Mutating a minibinder against a bacterial CsbD family protein

The target is a bacterial CsbD family protein: MNEDQLKGRWNELKGKVKERWGRLTDDELTQISGKKEQLLGKIQTKYGIARDRAEKELRRFLDSLSLSSDTESQESKSEETSSRR

The starting binder is: PSPREKRMAKRRIARIVNKLKYYRMIIKENKEEEPGDERTVSMAFRNFDRTMDRADATAKRAGLKSYTEEAILAMVNQ

Predicted complex (target, then binder):
């Protein structure tokens, strides 16, 4: 997931952002509005870390949301939707 | 809250600040070269959040108005 997807999907993602970075308030999340620079700034100030670390953590967060391992890694055994191979 | 209670709360917050520095150190210095390092950093963020909540609650209970979240973060960043 890239920066444009962050902005376009912000309402969907902001709950997960709050779970990951619990110091961010609901008001701050609304102000951020999916803008990468604003989110990075808040992470930096709330945790006292440098921007390059904040960028790395944001990238990891976005990758964890976009990176589905192969579907056989998923927990949902009862779905039985894997008809590939 | 009594002067004794405020003094004890300040000492407790100083210990909590040390824990916050530890979690921040993990976040800042993890080189992420091993499997599981991402989880370690993720847990450090969560533990930082919980530990900060403890500091805020301690300050509030003792009436330490100058110990805002921002002030406590400044102590951590020293």
């Amino acid at each position: 997931m890239n920066e444009d997807q962050l902005k376009g999907r912000w309402n969907e993602l902001k709950g997960k952002v709050k779970e990951r970075w619990g110091r961010l308030t609901d008001d701050e999340l609304t102000q951020i509005s999916g803008k990468k620079e604003q989110l990075l700034g808040k992470i930096q100030t709330k945790y006292g870390i440098a921007r390059d670390r904040a960028e790395k953590e944001l990238r990891r967060f976005l990758d964890s949301l976009s990176l589905s391992s192969d579907t056989e890694s998923q927990e949902s055994k009862s779905e039985e939707t894997s008809s590939r191979r | 809250p009594s002067p004794r209670e405020k003094r004890m709360a300040k000492r407790r917050i100083a210990r909590i600040v040390n824990k916050l520095k530890y979690y921040r150190m993990i976040i800042k210095e993890n080189k992420e070269e091993e499997p599981g390092d991402e989880r370690t950093v993720s847990m450090a963020f969560r533990n930082f959040d919980r530990t900060m909540d403890r500091a805020d609650a301690t300050a509030k209970r003792a009436g330490l108005k100058s110990y805002t979240e921002e002030a406590i973060l400044a102590m951590v960043n020293q």

All structures and binding outcomes here are computed predictions, and none has been measured.

Q: The binder's K28 rests against target I49, while its D37 has no steady partner. How would binding shift if the binder took on K28E and D37Y?

A: It is predicted to strengthen, and this variant becomes the parent sequence. E28 still touches I49 and adds backbone hydrogen bonds with target A50 and R53. Y37 hydrogen-bonds to target E57 and lies against R60. Either mutation could be responsible.

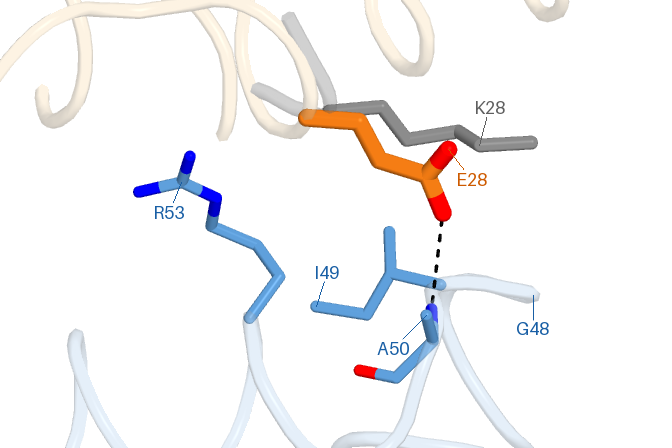
K28E beside target G48, I49, A50 and R53, with the old side chain gray, the new one orange and target residues blue. The close-ups each come from a single predicted structure, whose polar contacts are dashed; the text follows the consensus of the predictions, so the two can differ.

Q: Binder E38 forms a salt bridge with target R20. What is the verdict on E38W: tighter, looser or the same binding?

A: Much looser, by prediction, so the parent sequence stays. No reliable bound structure emerges. A bulky, neutral ring presumably cannot replace an acid that pairs with arginine.

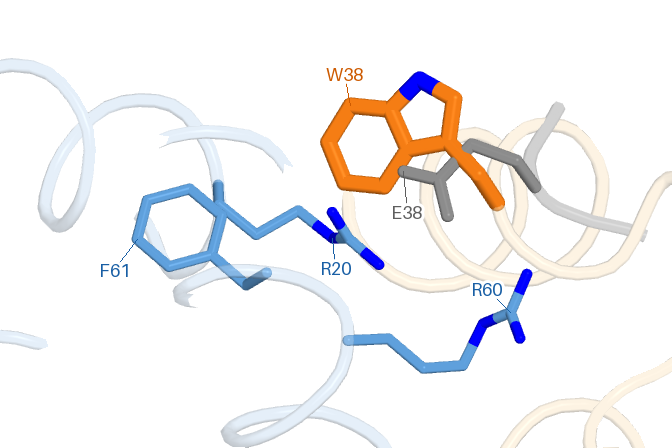
E38W overlaid on the parent's pose, near target R20, R60 and F61.

Q: Binder Y37 touches target E57 and R60. Binder D49 hydrogen-bonds to target Y47 and the G22 backbone, and touches R23. What is the effect of Y37N with D49I?

A: Strongly negative in the prediction, and both are dropped. The complex cannot be modelled with confidence. Losing the tyrosine ring, putting a branched hydrophobe in a polar spot, or both may be to blame.

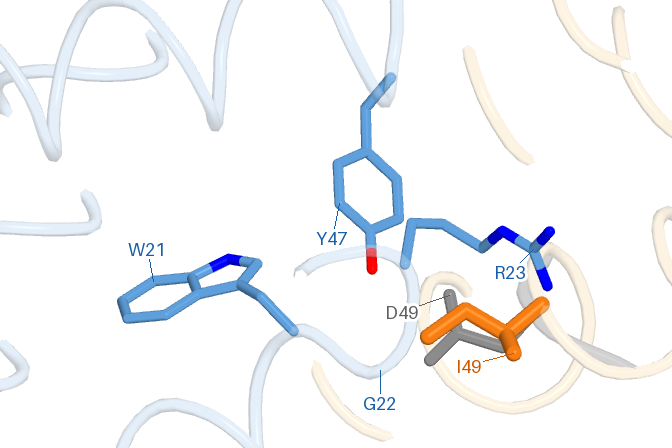
D49I overlaid on the parent's pose, near target G22, R23 and Y47.

Q: Binder R24 lies against target G48 and I49, and binder Y37 against target R60. Tighter or looser binding after R24V and Y37G?

A: Far looser is the prediction, so neither is kept. The binder's placement is uncertain. Both mutations shorten side chains that reach the target, which probably costs contact, but this step cannot separate them.

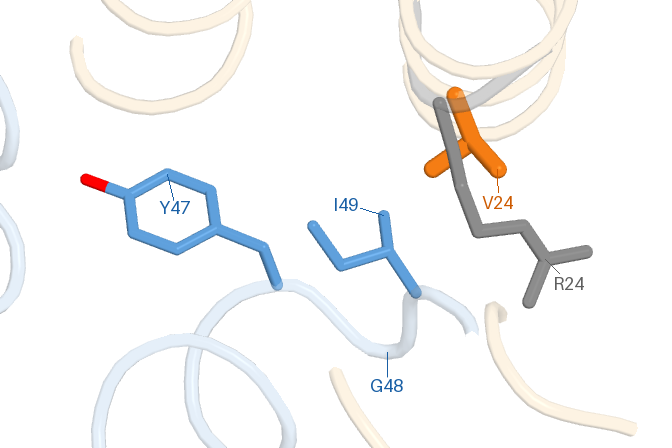
R24V overlaid on the parent's pose, near target Y47, G48 and I49.

Q: Binder E28 meets target I49, A50 and R53, while binder F45 nestles among target W21, Y47, I49 and E57. Can I order E28D with F45W without worrying about losing binding?

A: No, predicted binding drops sharply, and the parent sequence stands. D28 forms a salt bridge with R53 but lacks the backbone hydrogen bonds. W45 reaches target R20, and binder positions 27, 28 and 45 all lose I49. The shorter acid, the larger ring or both may disturb the fit there.

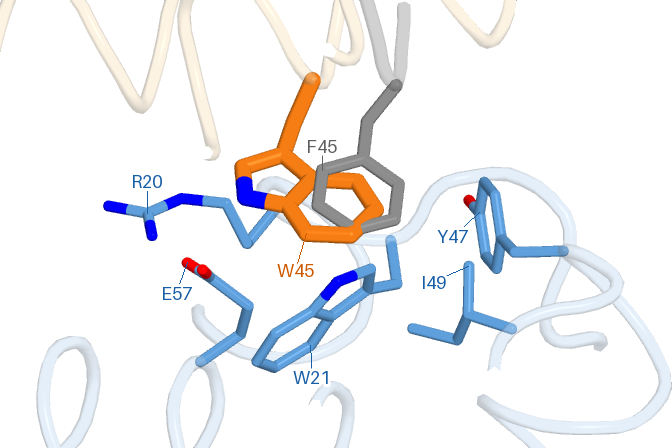
F45W among target R20, W21, Y47, I49 and E57.

Q: Binder F45 sits on the largely nonpolar patch of target W21, Y47 and I49. How would binding shift with F45D?

A: It is expected to weaken greatly, and the mutation is set aside. There is no dependable model of the complex. Aspartate likely gives up the ring's packing while bringing a negative charge near target E57.

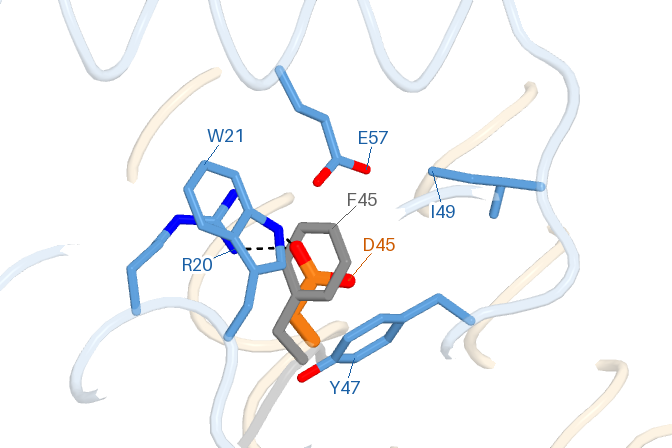
F45D among target R20, W21, Y47, I49 and E57.

Q: N30, in the loop after the binder's first helix, only grazes target R53. What is the verdict on N30A: tighter, looser or the same?

A: Much tighter in the model, and N30A joins the parent sequence. A30 makes a backbone hydrogen bond to R53, and binder E32 regains a salt bridge with target R60 that was lost in the first step. Alanine's side chain cannot hydrogen-bond, so it may act by letting the loop settle better.

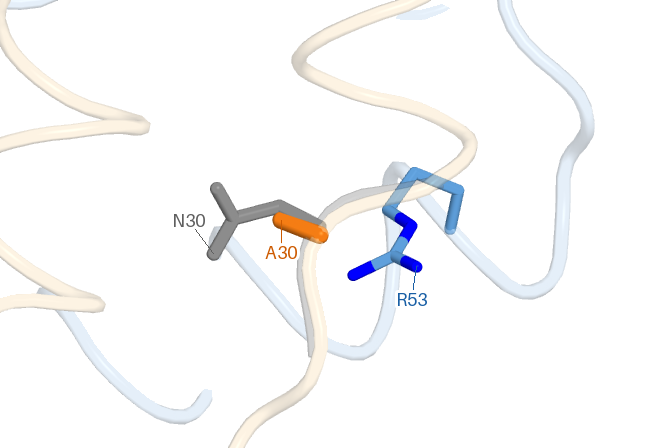
N30A beside target R53.

Q: L73, on the binder's third helix, leans on target K46. What is the effect of L73M?

A: Positive, as computed, and it is carried forward. M73 touches target Y47 as well as K46. Its longer, flexible side chain probably reaches surface that leucine cannot.

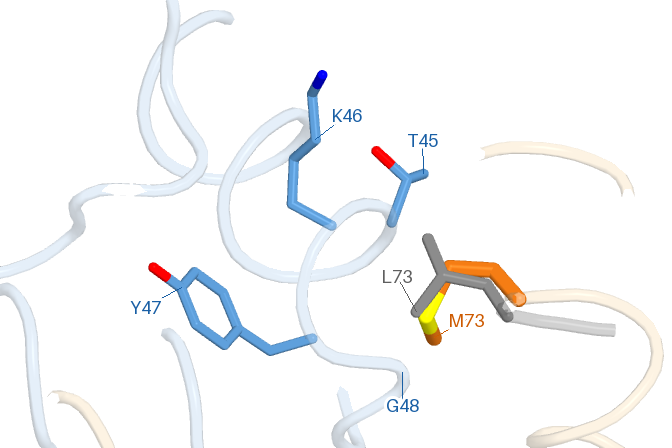
L73M beside target T45, K46, Y47 and G48.

Q: R11, on the binder's first helix, makes no lasting contact with the target. Tighter or looser binding after R11I?

A: Neither, really, in the prediction, so the parent sequence keeps R11. I11 also has no steady partner, which likely explains the indifference, although binder S42 picks up a hydrogen bond to target R20.

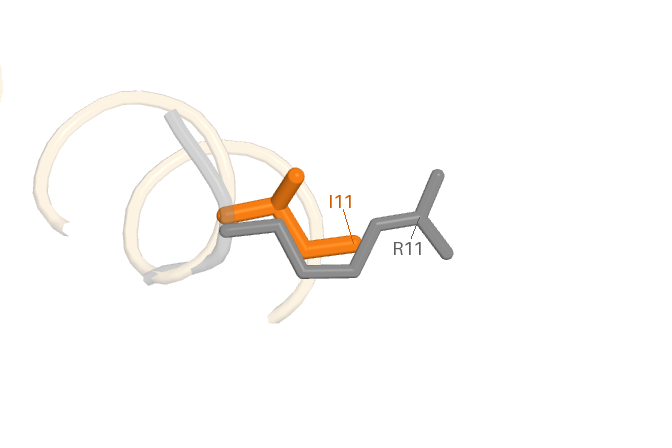
R11I, with no target residue close enough to draw.

Q: Binder D53 forms a salt bridge with target R23. Can I order D53N without worrying about losing binding?

A: Yes, predicted binding holds about steady, though the mutation is not adopted. N53 hydrogen-bonds to R23 instead. Binder D56 and E69 also pair with that arginine, so one charge may be dispensable.

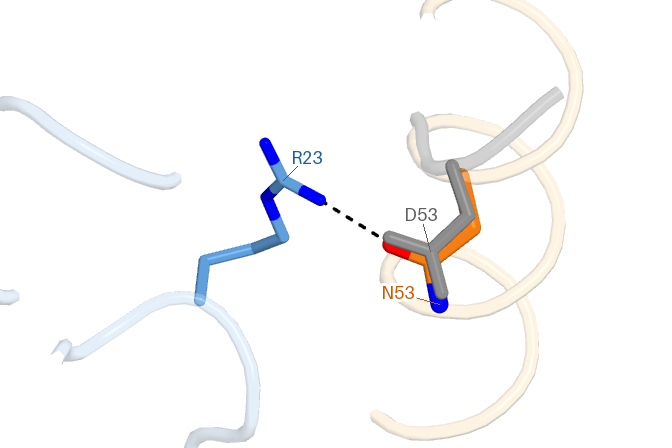
D53N beside target R23.

Q: Binder D49 touches target R23 and hydrogen-bonds to G22 and Y47. How would binding shift with D49K?

A: It is predicted to shift very little, and D49 stays. K49 still lies against G22 and R23, but its hydrogen bonds are gone, as are the salt bridges from binder D53 and D56 to R23. New contacts may compensate: binder S42 and F45 reach target R20, and binder F48 reaches R23.

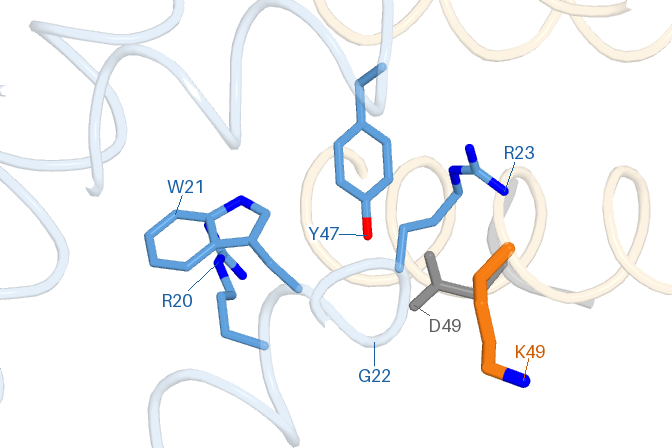
D49K near target R20, G22, R23 and Y47.

Q: Binder Y37 now hydrogen-bonds to target R53 and E57 while resting on R60. What is the verdict on Y37W: tighter, looser or the same?

A: Looser, the model predicts, so tyrosine remains. W37 keeps the R60 contact but neither hydrogen bond, and binder A30 lets go of R53. A ring alone seems insufficient, with tyrosine's hydroxyl better suited to these charged neighbors.

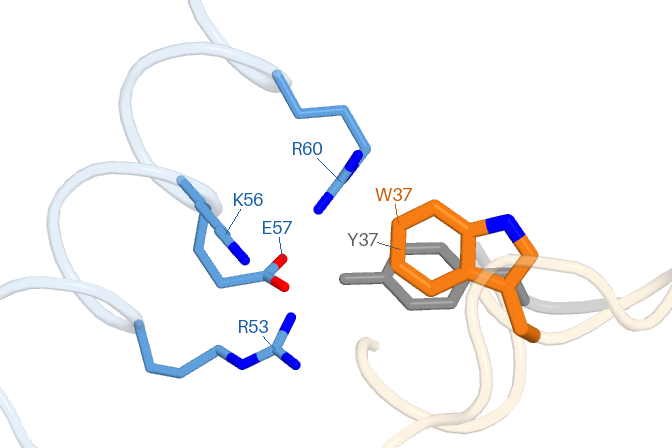
Y37W beside target R53, K56, E57 and R60.

Q: F45, on the binder's second helix, contacts target W21, Y47, I49 and E57. What is the effect of F45I?

A: Strongly negative for predicted binding, and it is discarded. No convincing bound arrangement appears. Isoleucine is also hydrophobic, which suggests that this patch needs the flat shape and reach of phenylalanine.

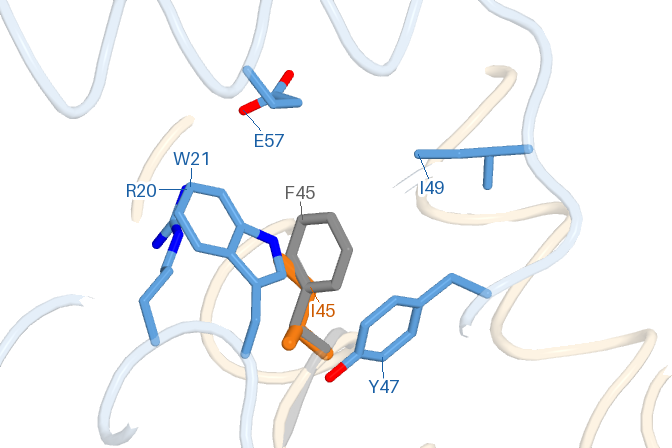
F45I overlaid on the parent's pose, near target W21, Y47, I49 and E57.

Q: Binder I27 presses against target I49 and R53, with a backbone hydrogen bond to the latter. Tighter or looser binding after I27E?

A: Far looser, as modelled, so I27 is retained. E27 keeps the hydrogen bond and gains a salt bridge with R53, but leaves I49 and sits near the like charge of target E57. Binder E28 also loses its hold on target I49, A50 and R53. Lost packing and repulsion probably outweigh the new ion pair.

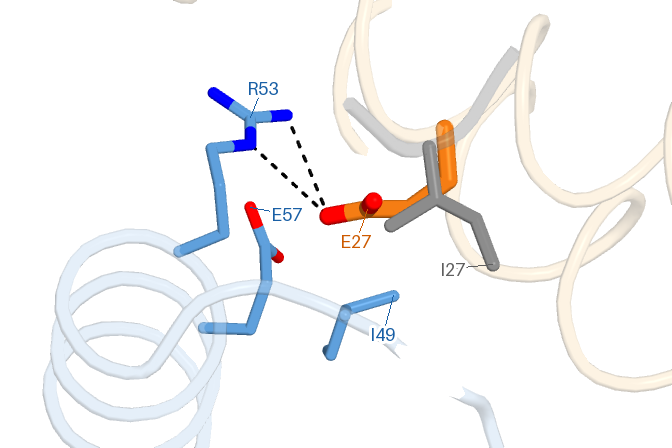
I27E beside target I49, R53 and E57.

Q: E32, in the binder's loop, forms salt bridges with target K56 and R60. Can I order E32W without worrying about losing binding?

A: No, binding is expected to fall steeply, and the parent sequence is unchanged. W32 touches only R60, with neither salt bridge. This basic stretch of the target appears to want an acidic partner.

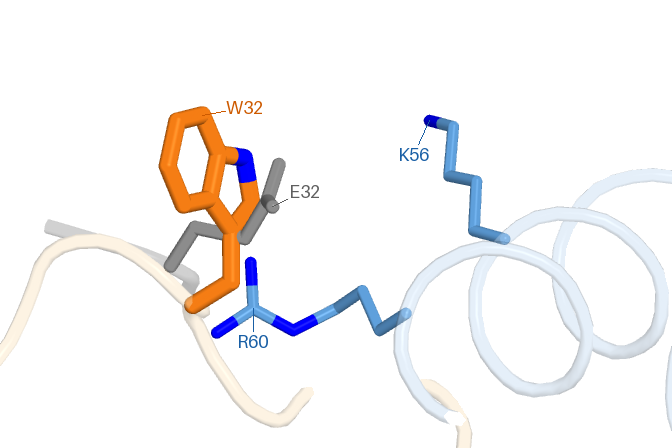
E32W beside target K56 and R60.

Q: Binder D49 sits against target G22, R23 and Y47. How would binding shift if the binder took on D49V?

A: It is predicted to weaken severely, so valine is left out. The model cannot place the binder reliably. Since lysine is tolerated here, losing the acid is unlikely to be the whole reason. A short, branched hydrophobe may suit both the polar surroundings and the binder's helix poorly.

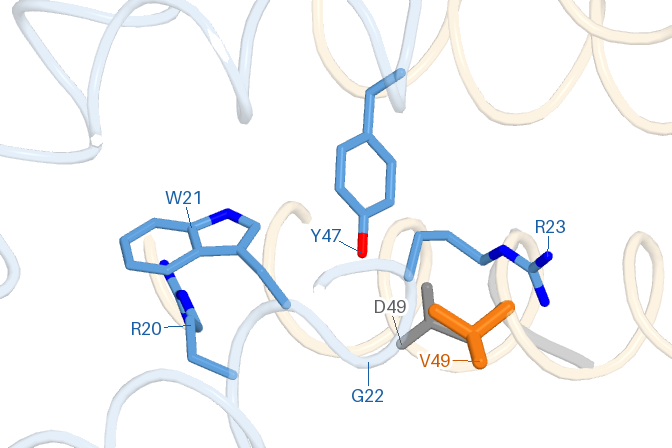
D49V overlaid on the parent's pose, near target G22, R23 and Y47.

Q: Binder Y37 engages target R53, E57 and R60, and binder F45 covers target W21, Y47, I49 and E57. What is the verdict on Y37D with F45M: tighter, looser or the same?

A: Much looser, by prediction, and neither is taken up. D37 forms a salt bridge with R60, while binder E32 loses its own and the tyrosine's hydrogen bonds disappear. M45 no longer reaches I49. Losing either ring could account for the drop.

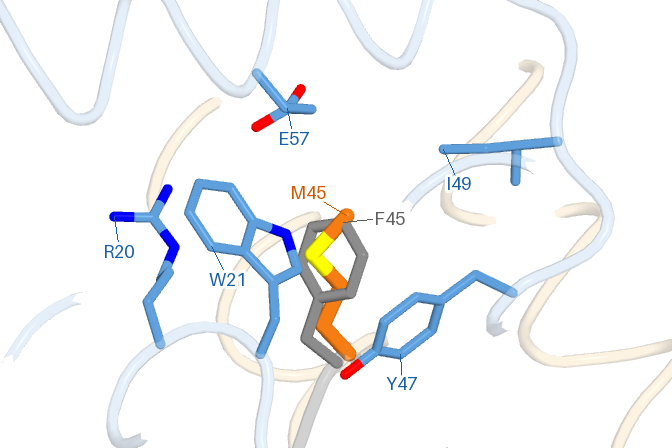
F45M among target R20, W21, Y47, I49 and E57.

The best design carries K28E, N30A, D37Y and L73M. Its interface is confidently modelled, and it is predicted to bind far better than the starting binder.

Its sequence is: PSPREKRMAKRRIARIVNKLKYYRMIIEEAKEEEPGYERTVSMAFRNFDRTMDRADATAKRAGLKSYTEEAIMAMVNQ

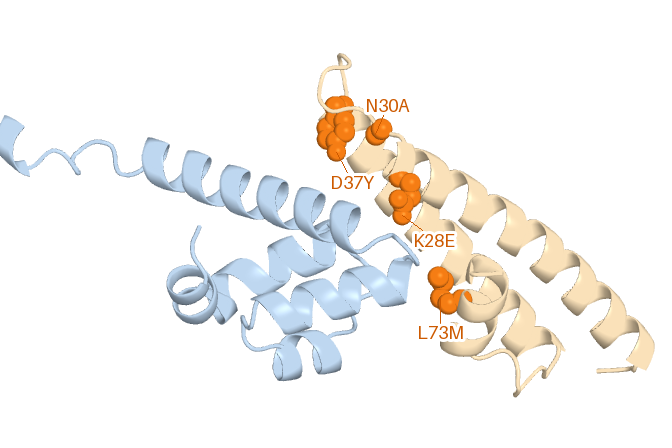
The whole final complex, with the target pale blue, the binder pale orange and side chains that differ from the start as orange spheres.

The predictions favor a nonpolar center, with binder F45 on target W21, Y47 and I49, binder I27 on target I49 and R53, and binder M73 on target K46 and Y47. Around it, they favor acids at binder positions 32 and 38, facing target K56, R60 and R20. Alanine suits binder position 30, and tyrosine at 37 supplies both packing and hydrogen bonds. Binder E28 belongs to the favored set but is never tested alone. Near target R23 there is some freedom, since binder position 53 accepts asparagine and position 49 accepts lysine.

In the binder, the predictions argue against aspartate or isoleucine at 45, glutamate at 27, valine at 49, and tryptophan at 32, 37 or 38.